Client: The target is a DUF4296 domain-containing protein from Aureivirga: MKKVFYIFIAFLIFTSCKESNTIYKKPSNLISKKKMVDLVVDIQLAQGAYSAKNKNKQRKIDYMPLVYEKYQIDSSDFASSMEYYISTIDDYSDIIFEAESRLEKLREEIDKKRTFEISEEKAQKEMKRKQDSIKAVKNKK

My starting nanobody, numbered sequentially like the target, is: QVQLVESGGGLVQVGGSLRLSCVVSGSIPSSGIMGWYRQAPGKRREMVADINTGGDTKYAGSVKGRFTISRDNAKKTSYLQMNNVKPEDTGVYYCRLLLFRPYWGQGTQVTVSS

Consultant: All structures and mutation effects here come from computational predictions, not measurements.

Client: What does Leu98Trp in the binder's CDR3 do?

Consultant: It is predicted to bind far more weakly than the starting design, which remains the incumbent. Leu98 rests against target Ile86, a natural pairing of aliphatic side chains. With tryptophan, no reliable binding arrangement emerges, perhaps because the double ring needs too much room.

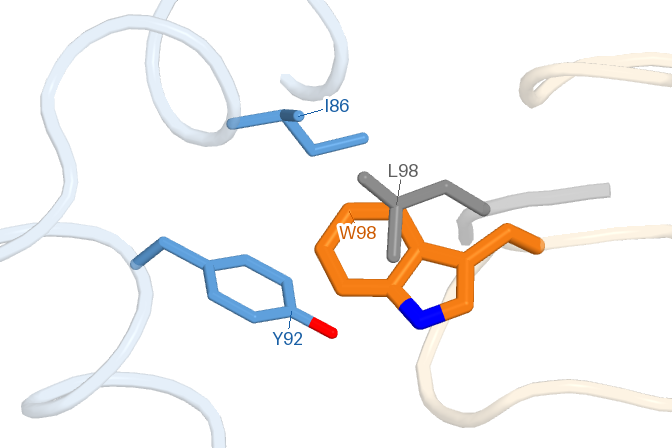
Leu98Trp beside target Ile86 and Tyr92, with the old side chain gray, the new one orange and target residues blue. Each close-up shows one of several predicted models, with close polar atoms joined by dashes; the discussion ignores those that don't recur across predictions.

Client: And Gly54Glu, in CDR2?

Consultant: That ranks far lower. Gly54 has no consistent target contact, and the variant cannot be placed reliably. Its binder neighbor Thr53 hydrogen-bonds to target Glu83, so an added negative charge may be unwelcome nearby.

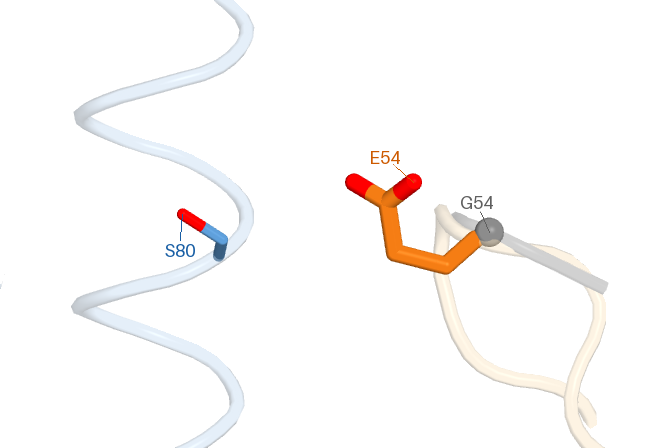
Gly54Glu laid onto the earlier pose, with target Ser80.

Client: How about Leu99Glu in CDR3?

Consultant: The modelled interaction gets much weaker. Leu99 lies against target Phe78 and Met82 and makes a backbone hydrogen bond to target Tyr92. The variant has no dependable pose, plausibly because burying a carboxylate against that nonpolar surface is costly.

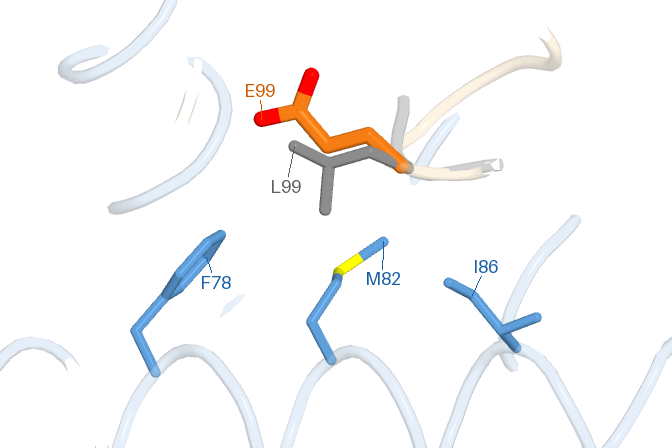
Leu99Glu laid onto the earlier pose, with target Phe78, Met82 and Ile86.

Client: What happens with Leu98Phe?

Consultant: It is a much poorer predicted binder. Leucine's contact with target Ile86 gives way to an uncertain placement. Phenylalanine and tryptophan are both hydrophobic, so their shared result suggests that size and shape matter here.

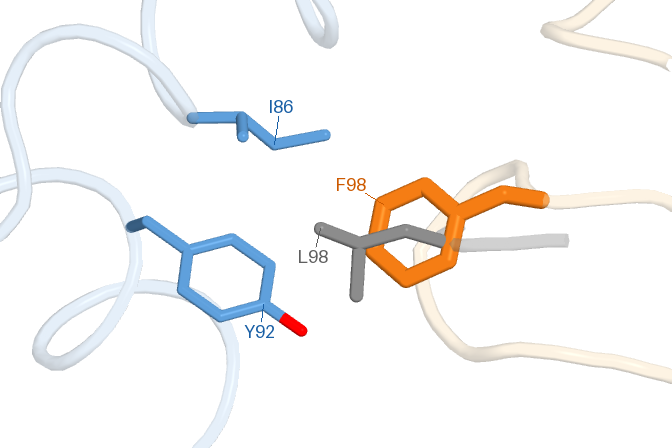
Leu98Phe with target Ile86 and Tyr92.

Client: What about Ser27Glu, in CDR1?

Consultant: It ranks lower. Ser27 sits against target Gln47 and Tyr50, with a backbone hydrogen bond to Gln47. The variant docks differently, its glutamate only grazing target Ser51 and Lys60. Trading close contacts for marginal ones may explain the drop.

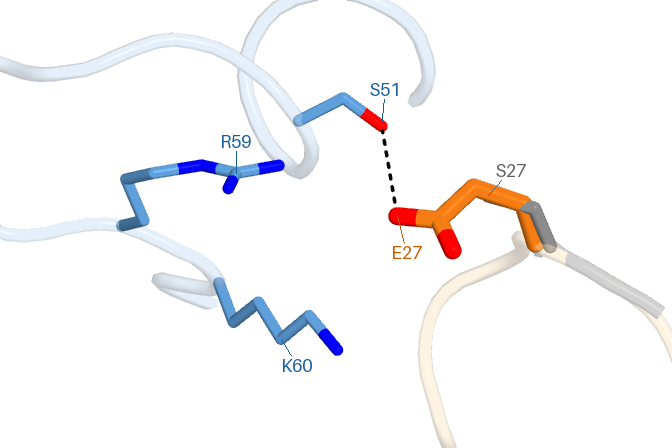
Ser27Glu with target Ser51, Arg59 and Lys60, the old binder laid onto the new pose.

Client: This round combines Ile33Leu in CDR1 with Asp50Asn in CDR2. How does it fare?

Consultant: By the model, it is far less likely to bind. Ile33 contacts target Tyr24, Glu83 and Ile86, while Asp50 just brushes Tyr24. One mutation moves a branch point and the other removes a charge. Both look conservative, yet together they leave no convincing complex, and I cannot separate their effects.

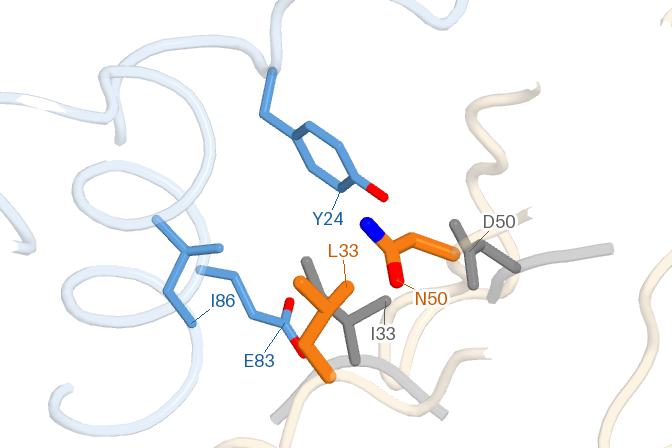
Ile33Leu and Asp50Asn with target Tyr24, Glu83 and Ile86.

Client: And Gly32Pro with Asp50Thr?

Consultant: That pair ranks far below the incumbent. Gly32 in CDR1 makes a backbone hydrogen bond to target Glu83, and the variant has no trustworthy pose. Proline restricts the backbone and lacks an amide hydrogen, which could disrupt that bond, although the threonine replacing Asp50 near target Tyr24 may also matter.

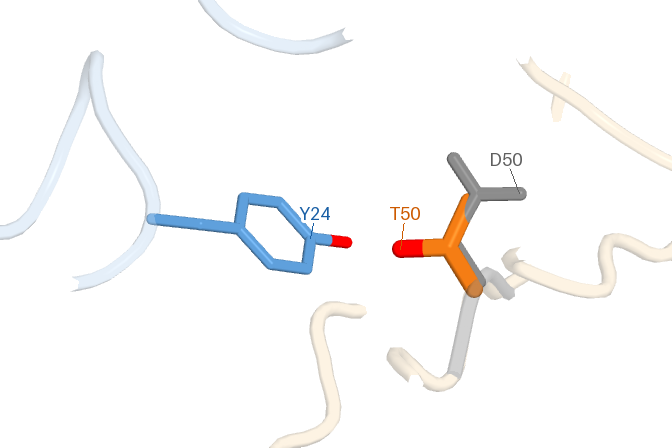
Asp50Thr laid onto the earlier pose, with target Tyr24.

Client: What do Thr53Met and Leu99Tyr do together?

Consultant: Predicted binding is much weaker, and the binder's placement is unresolved. Thr53 holds target Glu83 through backbone and side-chain hydrogen bonds, and methionine lacks its hydroxyl. Tyrosine brings a larger, polar-tipped ring where leucine meets target Phe78 and Met82. Either could be responsible.

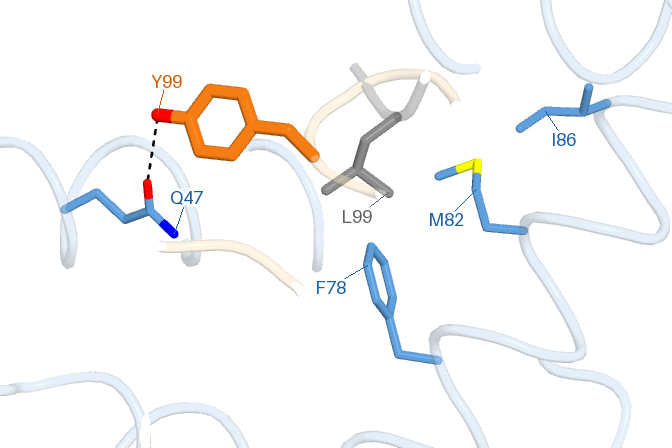
Leu99Tyr with target Gln47, Phe78, Met82 and Ile86.

Client: How does Ser31Tyr with Leu98Gly compare?

Consultant: It is a far poorer predicted binder, with no settled pose. Tyrosine adds bulk where CDR1's Ser31 meets target Ala79, while glycine removes the side chain that touches target Ile86. Crowding and lost hydrophobic contact are both possible causes.

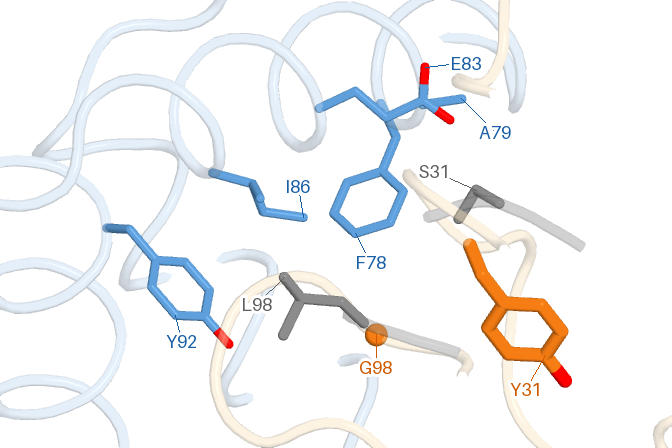
Ser31Tyr and Leu98Gly laid onto the earlier pose, with target Phe78, Ala79, Glu83, Ile86 and Tyr92.

Client: What about Ile33Phe alone?

Consultant: The modelled interaction weakens sharply. Isoleucine fits among target Tyr24, Glu83 and Ile86, whereas the phenylalanine variant finds no clear docking position. I infer that this spot suits isoleucine's particular branched shape.

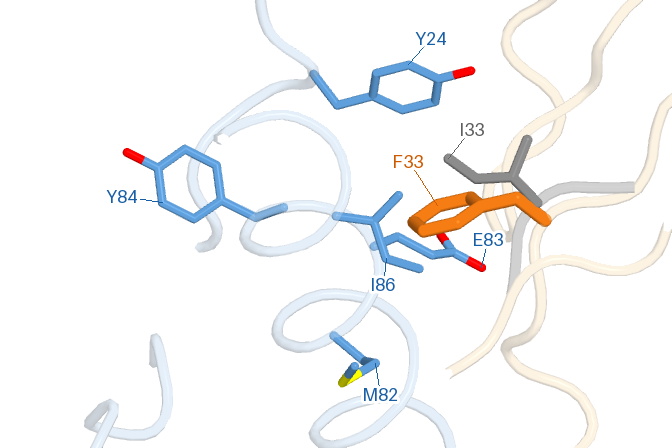
Ile33Phe laid onto the earlier pose, with target Tyr24, Met82, Glu83, Tyr84 and Ile86.

Client: And Gly54Asp with Leu99Trp?

Consultant: It ranks far lower, so the starting design is still the incumbent. There is no reliable complex to inspect. An acid at binder position 54 echoes Gly54Glu, and tryptophan may fit poorly against target Phe78 and Met82, but this round isolates neither.

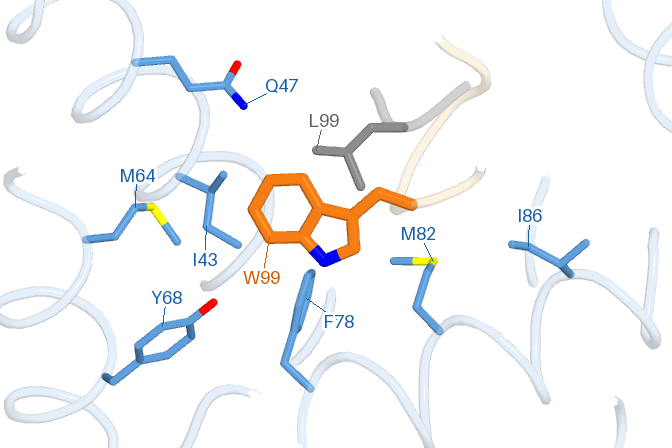
Leu99Trp with surrounding target residues, including Phe78, Met82 and Ile86.

Client: What does Phe100Ile do in CDR3?

Consultant: It is predicted to bind more weakly. Phe100 nestles among target Val40, Ile43, Gln44 and Phe78. Isoleucine loses Ile43 but keeps the others and gains a backbone hydrogen bond to target Tyr92. The larger ring probably fills this mostly hydrophobic site better.

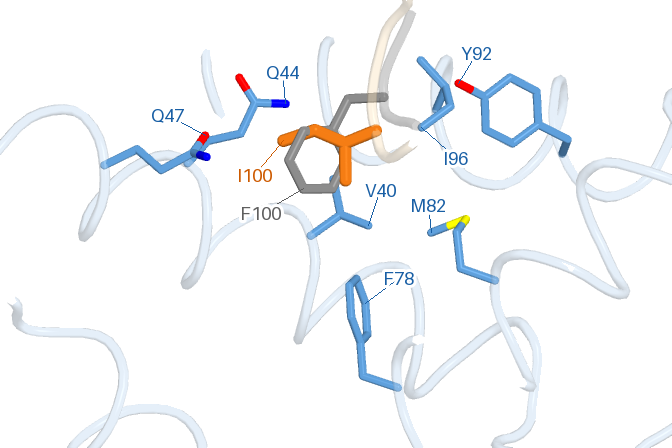
Phe100Ile with target Val40, Gln44, Gln47, Phe78, Met82, Tyr92 and Ile96.

Client: How about Pro29Ala and Met34Leu, both in CDR1?

Consultant: The pair is predicted to bind more tightly, and both mutations enter the incumbent. Pro29 touches target Ile43 and Phe78, but Ala29 has no consistent target contact, nor does either residue at binder position 34.

Elsewhere, binder Ile28 now meets target Gln47, and binder Asn52 gains a hydrogen bond to target Glu83. Binder Ser27 loses its hold on Gln47, and Ser31 leaves target Ala79. The loop may settle more favorably, but neither mutation can take the credit alone.

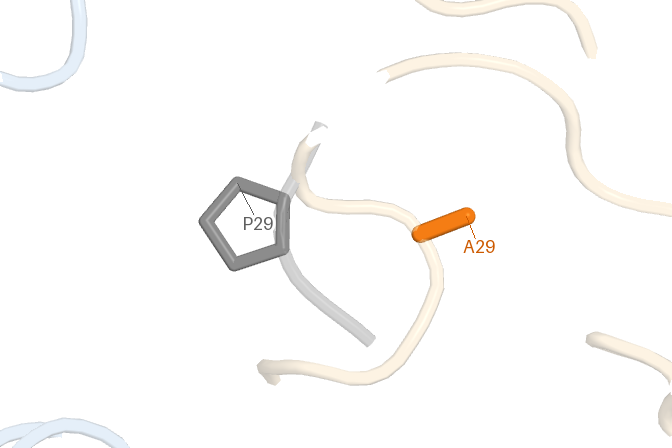
Pro29Ala with the old binder laid onto the new pose and no target residue close enough to draw.

Client: On that background, what do Ile28Ala and Asn52Arg do?

Consultant: They make a poorer predicted binder. The pose shifts, and Ala28 trades isoleucine's contact with target Gln47 for one with Met64 and a backbone hydrogen bond to Asp62. In CDR2, Asn52 touches target Tyr24 and hydrogen-bonds to Glu83, whereas Arg52 forms a salt bridge with Glu83.

Among other rearrangements, binder Thr53 loses its backbone bond to Glu83, Ile33 leaves target Tyr24, and Ser31 swaps target Phe78 for Tyr68. Those losses may outweigh the salt bridge.

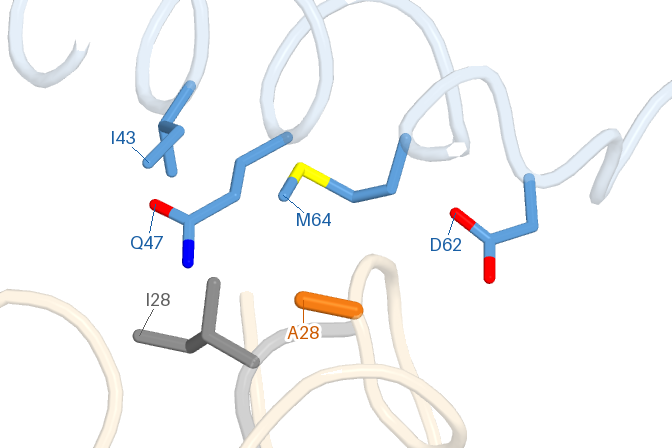
Ile28Ala with target Ile43, Gln47, Asp62 and Met64.

Client: What happens with Gly54Gln?

Consultant: It ranks higher and joins Ala29 and Leu34 in the incumbent. Where glycine has no steady partner, glutamine lightly brushes target Glu83, while binder Asn52 loses its hydrogen bond to that residue. These contacts do not explain the gain. The contrast with similarly sized glutamate suggests that charge matters, though the backgrounds differ.

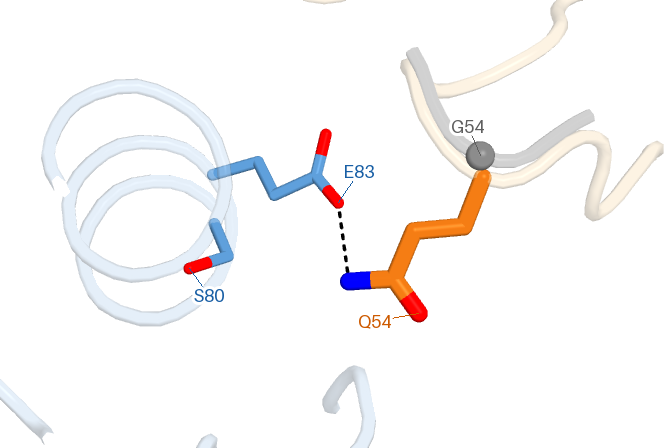
Gly54Gln with target Ser80 and Glu83.

Client: And Ser27Asp?

Consultant: The model makes it much less likely to bind. In the incumbent, Ser27 only skims target Gln47, Asp62 and Met64. Aspartate puts a negative charge close to Asp62, so repulsion is a likely cause. Even a residue with little contact can be constrained by nearby charges.

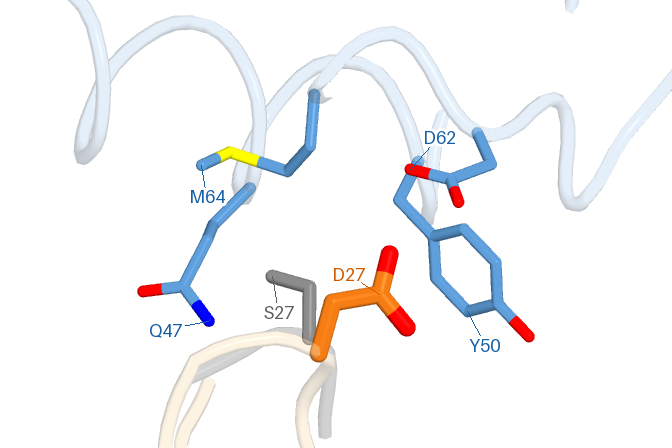
Ser27Asp with target Gln47, Tyr50, Asp62 and Met64.

Client: What does Ile33Met do?

Consultant: The modelled interaction gets far weaker. Ile33 sits snugly against target Tyr24 and Ile86, while methionine makes only glancing contact with Tyr24 and Glu83. The pose shifts: binder Ile28 gains target Met64, but Asn52 separates from target Tyr24 and Glu83, and Leu99 from target Met82. A flexible, unbranched chain apparently cannot reproduce isoleucine's fit.

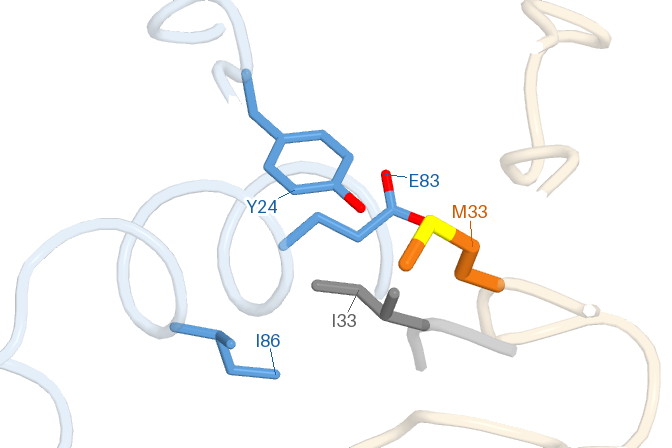
Ile33Met with target Tyr24, Glu83 and Ile86.

Client: Which design is best overall?

Consultant: The one carrying Pro29Ala, Met34Leu and Gly54Gln. It ranks far above the start, with moderate confidence in its predicted interface. Its sequence is: QVQLVESGGGLVQVGGSLRLSCVVSGSIASSGILGWYRQAPGKRREMVADINTQGDTKYAGSVKGRFTISRDNAKKTSYLQMNNVKPEDTGVYYCRLLLFRPYWGQGTQVTVSS

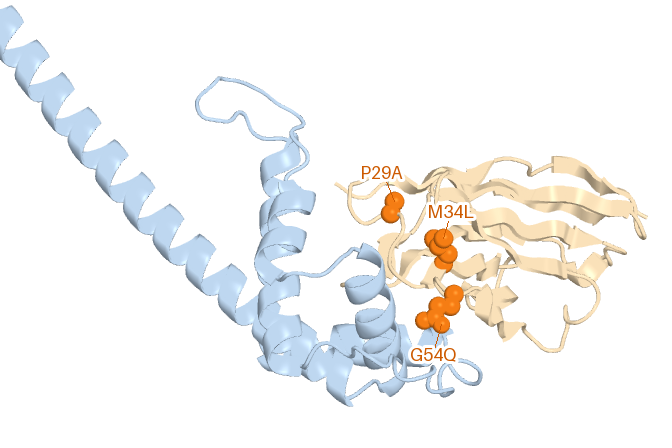
The whole final complex, with the target pale blue, the binder pale orange and the side chains of Pro29Ala, Met34Leu and Gly54Gln as orange spheres.

Client: So what does this target want from a binder?

Consultant: The predictions favor a hydrophobic CDR3 fitted to the target's helices: leucine at 98 against Ile86, leucine at 99 against Phe78 and Met82, and phenylalanine at 100 among Val40, Ile43, Gln44, Phe78 and Ile96. Backbone hydrogen bonds tie binder residues 99 to 101 to target Tyr92.

Alongside, they favor the binder's branched Ile33 against target Tyr24 and Ile86, and its small, polar Thr53 hydrogen-bonding to target Glu83. Binder Asn52 and Asp56 also meet Tyr24, while Ile28 and Ser31 reach target Gln47 and Phe78, respectively. The predicted gains come at positions that end up with little direct contact: Ala29 with Leu34, and neutral Gln54.

They disfavor acids at binder positions 27, 54 and 99, aromatic rings at 33 and 98, methionine at 33, and shrinking Phe100 to isoleucine.